Biochemist: A loop proline sits beside a largely hydrophobic stretch of strands on our target, the molybdopterin synthase sulfur carrier subunit from Planctomycetota.

The target sequence is: MKLTLEWMSQLRVAAGTALQVLDCPDGVHLTEALEQAIAELPDDRSEALRPLVLVDGRRVSALLVALDGVQVLTDGNPELRPGSTLVLSSPIAGG

The starting binder, a nanobody, is: EVQLVESGGGLVQPGGSLRLSCTASGMDSDYISVGWYRQAPGNQRELAATIIFHFRELYADSVKGRFTISRDKNTVYLQMNSLKPEDTAVYYCHLVTEIDEDGLVEYWGQGTQVTVSS

Computed backbone of the complex, before any changes:
Amino acid sequence: MKLTLEWMSQLRVAAGTALQVLDCPDGVHLTEALEQAIAELPDDRSEALRPLVLVDGRRVSALLVALDGVQVLTDGNPELRPGSTLVLSSPIAGG
Amino acid sequence: EVQLVESGGGLVQPGGSLRLSCTASGMDSDYISVGWYRQAPGNQRELAATIIFHFRELYADSVKGRFTISRDKNTVYLQMNSLKPEDTAVYYCHLVTEIDEDGLVEYWGQGTQVTVSS
């Protein structure tokens, strides 16, 4: 299934792109999709991005994830639907 | 503590307009996202619109082109145009902010009723 990841702010800088299209197995969960997205980037981008997104196989607690048209997530690891757009942001600059 | 006060709900005819407002108080820092969810009788609560980091607007497909989210300082607005009976719901203000080591925390308003009926 196809997913779109929109990397915002400093995540965009670390990822080296604002948008990433991902082809995932059906029934993928959020953390699995994030792992695959990071792994598909060039090694230097993956190395920079990973600590901002994942820790010990779980998303960083301050990572904001919004499922476009569905909800803003504060926690959890939901199963993703085909064609979903994930908006990802780090609030590190916030106060 | 963070408090959300909603207003602007009411009864309106189909095709009409309403403007909801939500004023946030008690925040020490800026919010990460603020927006509106809605819940119709017998349904689960669903996103209507939200702003992330003061500029990235997200909308449910069912309201795109009809609803506009905006903010002015500590107040977020939802302009609802071309209202349909399907928009009848309790609308809740939803705010997400960062708390130190705890990560993200969400706050909810009390809800304001929007009824679209002839």

Structural biologist: Every structure and outcome here is predicted rather than measured. Numbering runs sequentially along each chain, and each trial is compared with the parent sequence, the best design so far.

Biochemist: What do Arg56→Phe in CDR2 and Val96→Ala in CDR3 do for the binder?

Structural biologist: The calculation strongly disfavors them, finding no reliable pose. Arg56 forms a salt bridge with target Glu6 and lies against Met8, while Val96 touches target Thr74. Phenylalanine lacks the charge and alanine has less reach, so either could be responsible.

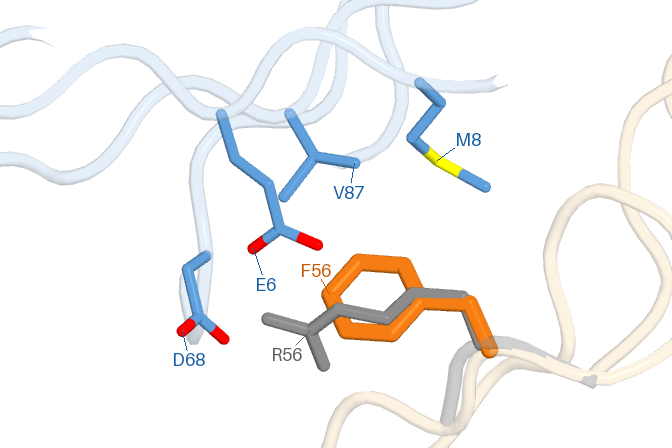
Arg56→Phe overlaid on the parent pose near target Glu6, Met8 and Asp68, with the old side chain gray, the new orange and target residues blue. Dashes in these pictures mark polar contacts in a single prediction; the description keeps to bonds found in a majority of the models.

Biochemist: And Arg56→Pro with Glu98→Asp in CDR3?

Structural biologist: That pair is also heavily disfavored, with no convincing complex. Proline gives up the same salt bridge and constrains the backbone, while aspartate may fall short of target Pro91, which Glu98 touches.

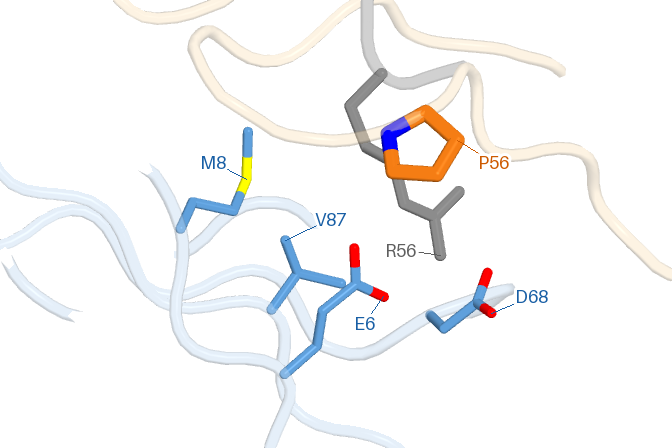
Arg56→Pro overlaid on the parent pose near target Glu6 and Met8.

Biochemist: How about Ile32→His in CDR1 with His54→Tyr in CDR2?

Structural biologist: The calculation favors this, and both substitutions enter the parent sequence. His32 rests against target Leu64 and Pro91, as isoleucine does, and neither residue at 54 makes steady contact. Binder Phe53 actually loses its packing against target Ser89, Ser90 and Pro91, so the contacts don't explain the gain.

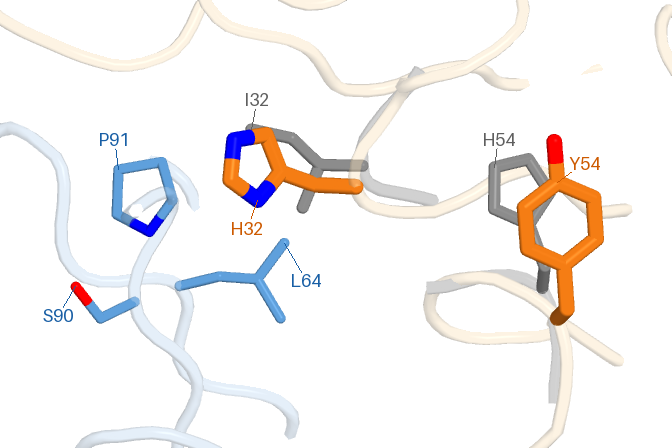
Ile32→His and His54→Tyr, with target Leu64, Ser90 and Pro91.

Biochemist: What comes of Leu58→Arg in CDR2 with Val96→Tyr?

Structural biologist: They are strongly disfavored, and the binder has no dependable placement. Leu58 sits against target Asp68 and Val87, and Val96 against target Leu64 and Thr74. Arginine might seem suited to that aspartate, but both replacements are larger and may crowd the interface.

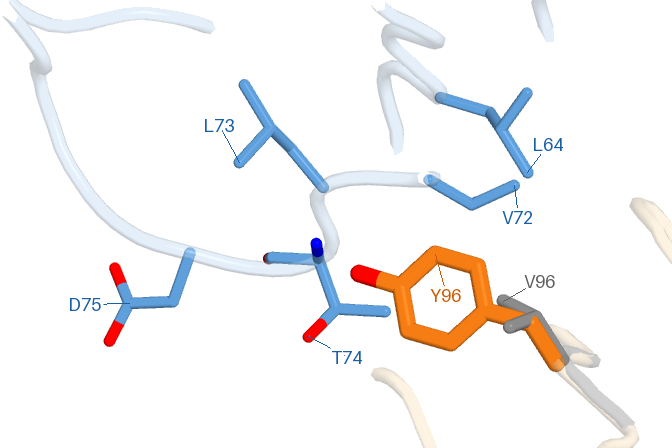
Val96→Tyr overlaid on the parent pose near target Leu64, Val72 and Thr74.

Biochemist: And Leu58→Tyr alone?

Structural biologist: It is sharply disfavored. This one substitution leaves no reliable pose, suggesting that the space by target Asp68 and Val87 accommodates a rigid aromatic ring poorly.

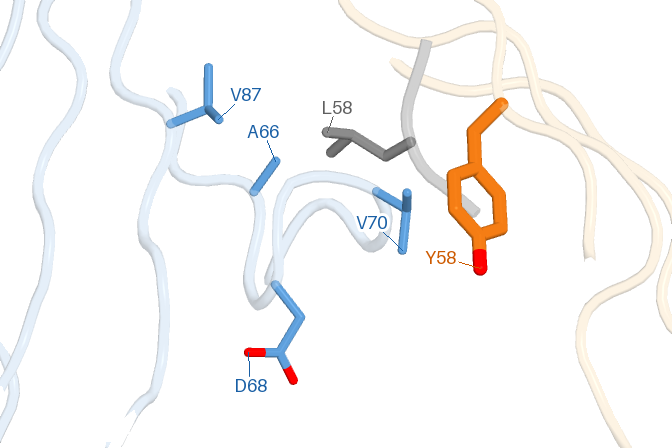
Leu58→Tyr, with target Ala66, Asp68, Val70 and Val87.

Biochemist: What about His32→Gln, Phe53→Tyr and Leu104→Ile, one in each CDR?

Structural biologist: The calculation disfavors the trio by a wide margin and settles on no clear complex. Leu104 nestles against target Ala62, Leu64 and Thr74, sharing a backbone hydrogen bond with Ser61, and isoleucine's earlier branch could disturb that fit. But glutamine also removes the ring beside target Pro91, and tyrosine adds a hydroxyl where Phe53 only grazes the target, so the cause is unresolved.

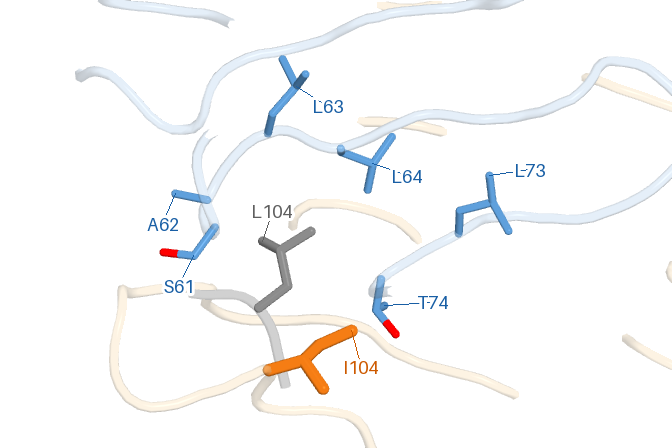
Leu104→Ile overlaid on the parent pose near target Ser61, Ala62, Leu64 and Thr74.

Biochemist: How do Arg56→Asn, Tyr59→Trp and Glu106→Val fare?

Structural biologist: They are heavily disfavored, with no trustworthy pose. Short, neutral asparagine cannot keep the salt bridge to target Glu6, a plausible cost shared by all three replacements of Arg56. Still, CDR2's Tyr59 brushes target Asp68 and Gly69, and CDR3's Glu106 touches target Thr74, so those changes could matter too.

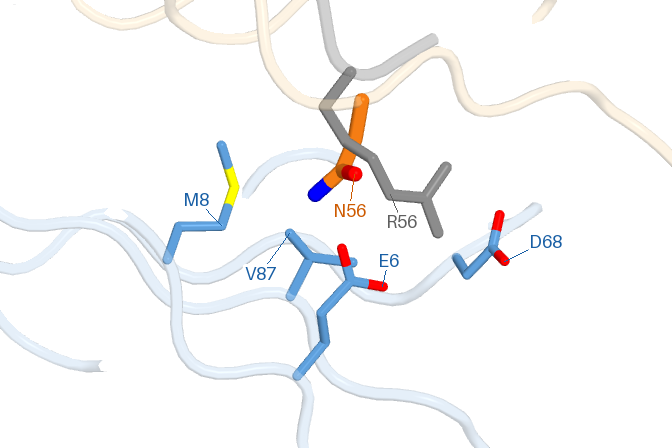
Arg56→Asn overlaid on the parent pose near target Glu6, Met8 and Asp68.

Biochemist: Suppose His32→Gln and Leu104→Ile come with Ser33→Asn in CDR1?

Structural biologist: That trial is strongly disfavored too, and its placement is uncertain. Ser33 skims target Leu64 and Val72, where a larger polar group may fit badly. The two recurring substitutions are also suspects, though neither appears alone.

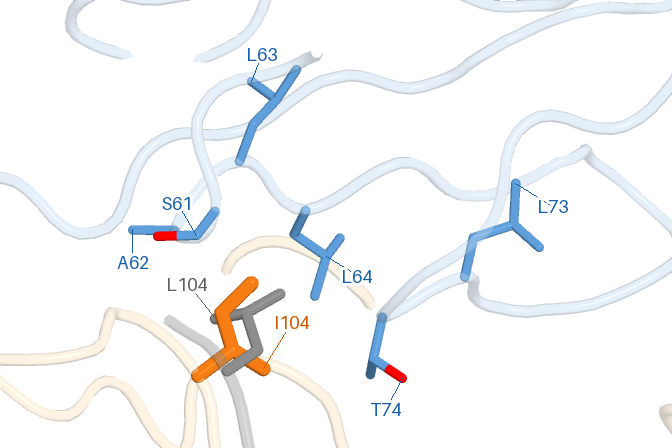
Leu104→Ile overlaid on the parent pose near target Ala62, Leu64 and Thr74.

Biochemist: And Ser33→Thr with Phe53→Gln?

Structural biologist: The calculation sharply disfavors them and yields no convincing complex. Both original residues touch the target only lightly, so direct contacts explain little. Added branching at 33 or the polar replacement at 53 might alter the loops.

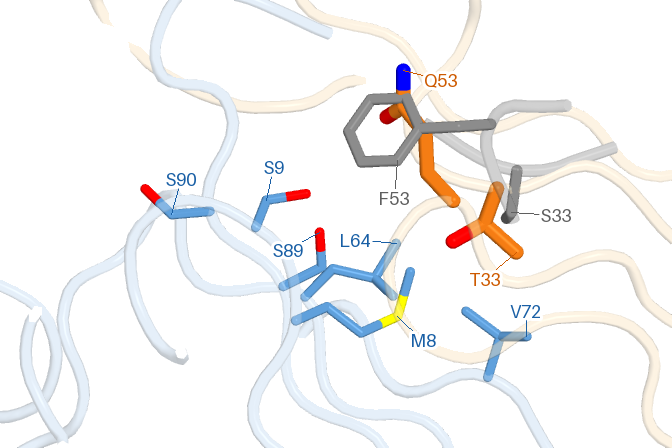
Ser33→Thr and Phe53→Gln overlaid on the parent pose near target Met8, Leu64, Val72 and Ser89.

Biochemist: What does His32→Arg do?

Structural biologist: It is favored by the calculation and joins the parent sequence. Arginine keeps the packing against target Leu64 and Pro91 and adds hydrogen bonds to the target backbone at Ala62, Ser89 and Ser90. Its long stem and several donors probably let it tie two loops together. Binder Asp102 also gains a backbone hydrogen bond with target Ser61.

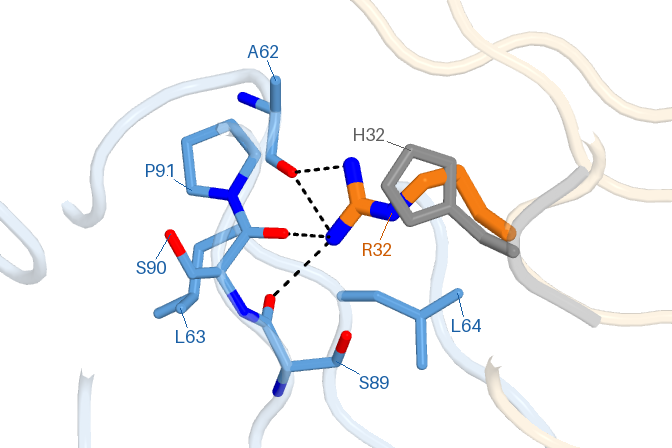
His32→Arg, with target Ala62, Leu64, Ser89, Ser90 and Pro91.

Biochemist: And Arg32→Tyr?

Structural biologist: Tyrosine is strongly disfavored. It touches only target Pro91, losing Leu64 and the backbone hydrogen bonds, a network its single hydroxyl presumably cannot reproduce. Binder Leu58 also loses target Val87, and Asp102 its bond with target Ser61.

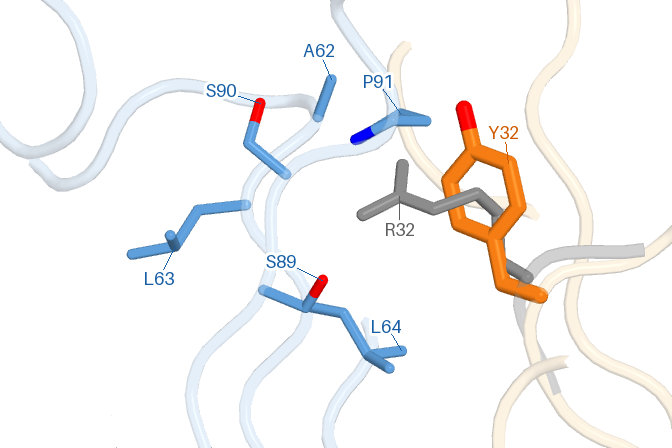
Arg32→Tyr, with target Ala62, Leu64, Ser89, Ser90 and Pro91.

Biochemist: What happens with Arg32→Gly and Val96→Asp?

Structural biologist: The calculation heavily disfavors the pair, giving no dependable pose. Glycine has no side chain to make arginine's contacts, and aspartate brings a charge beside target Leu64 and Thr74, where shedding water is probably costly.

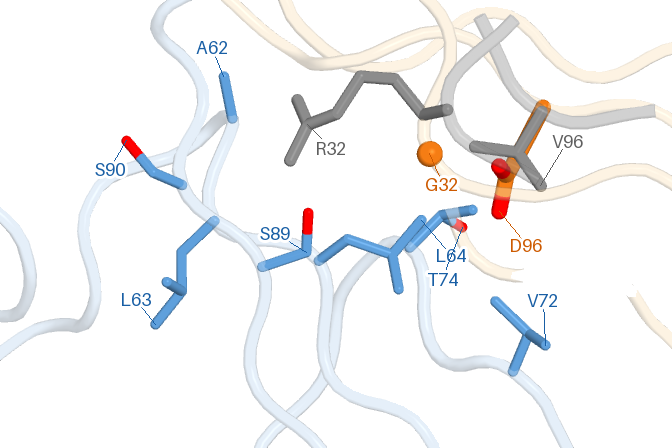
Arg32→Gly and Val96→Asp overlaid on the parent pose near target Ala62, Leu64, Thr74 and Ser89.

Biochemist: How about Phe55→Tyr in CDR2 with Val96→Glu?

Structural biologist: Those are strongly disfavored as well, without a clear complex. Tyrosine adds a hydroxyl to the ring lying against target Met8, while glutamate puts a charge in valine's place by target Leu64. I suspect the charge, but this trial cannot separate them.

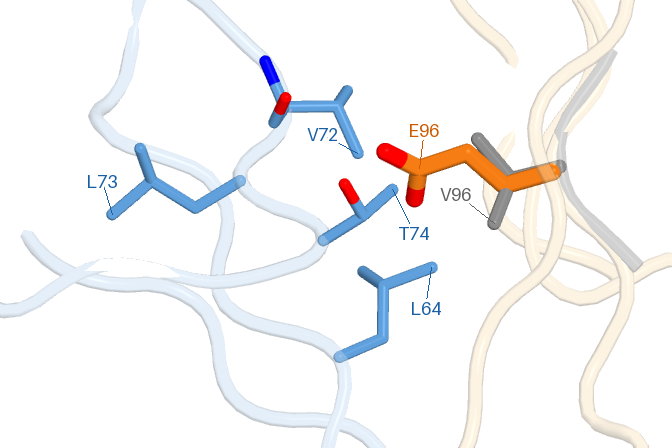
Val96→Glu overlaid on the parent pose near target Leu64, Val72 and Thr74.

Biochemist: And Glu101→Asp in CDR3?

Structural biologist: It is neither favored nor disfavored, so the parent sequence stands. Neither acid contacts the target steadily, which fits an indifference to length.

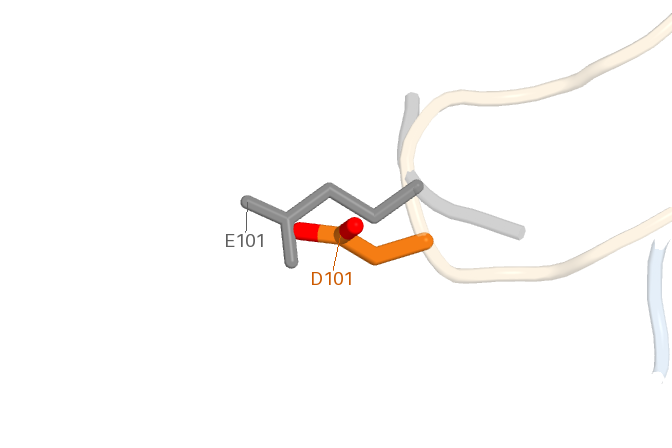
Glu101→Asp, with no target residue near enough to draw.

Biochemist: What if Glu101→Asp accompanies Leu58→Met and Gly103→Asp?

Structural biologist: The calculation favors the combination, and all three carry forward. Met58 keeps target Asp68 and exchanges Val87 for Ala66 and Gln71; a flexible, uncharged chain may fit where tyrosine or arginine struggles. In CDR3, Asp103 hydrogen-bonds to target Ser61, which glycine only brushes, while Asp101 still has no steady partner.

Binder Arg56 gains a salt bridge with target Asp68 and contact with Val87. Meanwhile, binder Leu47, Thr50 and Ile52 lose target Gln71, Val72 and Leu64, respectively. No single substitution can take the credit.

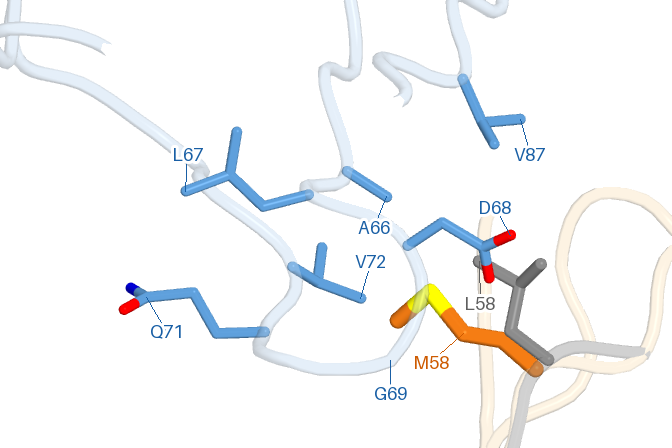
Leu58→Met, with target Ala66, Asp68, Gln71 and Val87.

Biochemist: And Phe53→Gly with Glu98→Thr?

Structural biologist: This pair is favored, and both are kept. In the parent sequence, Phe53 leans on target Ile92 and Glu98 grazes target Ala62 and Pro91; neither replacement makes steady contact. Binder Asp102 gains a hydrogen bond to target Ser61, while Phe55 loses target Met8. Smaller side chains may let the loops settle, though the contacts hardly explain the gain.

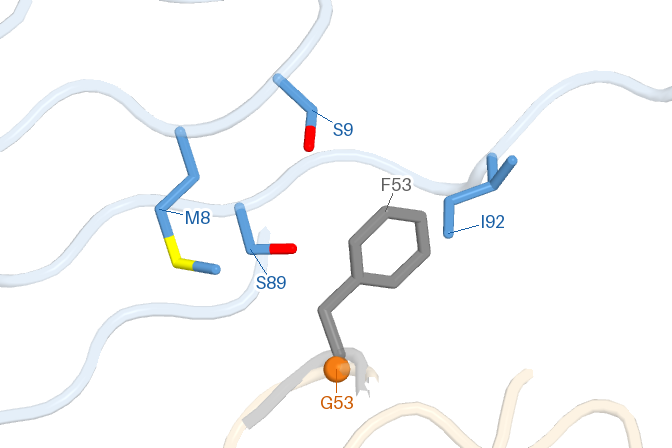
Phe53→Gly, with target Met8, Ser9, Ser89 and Ile92.

Biochemist: Which design comes out best overall?

Structural biologist: That last one, which is strongly favored over the start and has a confidently predicted interface. It carries Arg32, Gly53, Tyr54, Met58, Thr98, Asp101 and Asp103.

Its sequence is: EVQLVESGGGLVQPGGSLRLSCTASGMDSDYRSVGWYRQAPGNQRELAATIIGYFREMYADSVKGRFTISRDKNTVYLQMNSLKPEDTAVYYCHLVTTIDDDDLVEYWGQGTQVTVSS

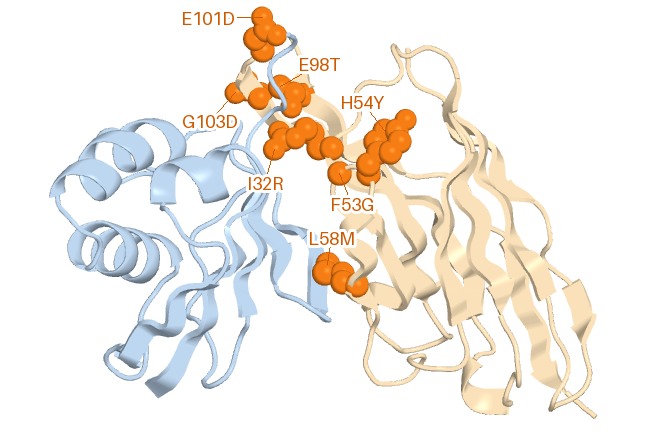
The final complex, with the target pale blue, the binder pale orange and side chains that differ from the start as orange spheres.

Biochemist: So what does this target want from a binder?

Structural biologist: The predictions most clearly favor arginine at 32, bonding to the target's loop backbones while lying against its Leu64 and Pro91. The favored design also pairs Arg56 with target Glu6 and Asp68, places flexible Met58 by target Ala66, and covers target Leu64 and Thr74 with aliphatic Val96 and Leu104. Its Asp102 and Asp103 hydrogen-bond to target Ser61, while framework Tyr37 and Leu47, never varied, meet the target from Gly69 to Val72.

The predictions disfavor tyrosine at 32 or 58. Less certainly, because these changes come only in combinations, they argue against replacing Arg56, Leu104 or Ser33, and against putting a charged, bulky or very small side chain at 96.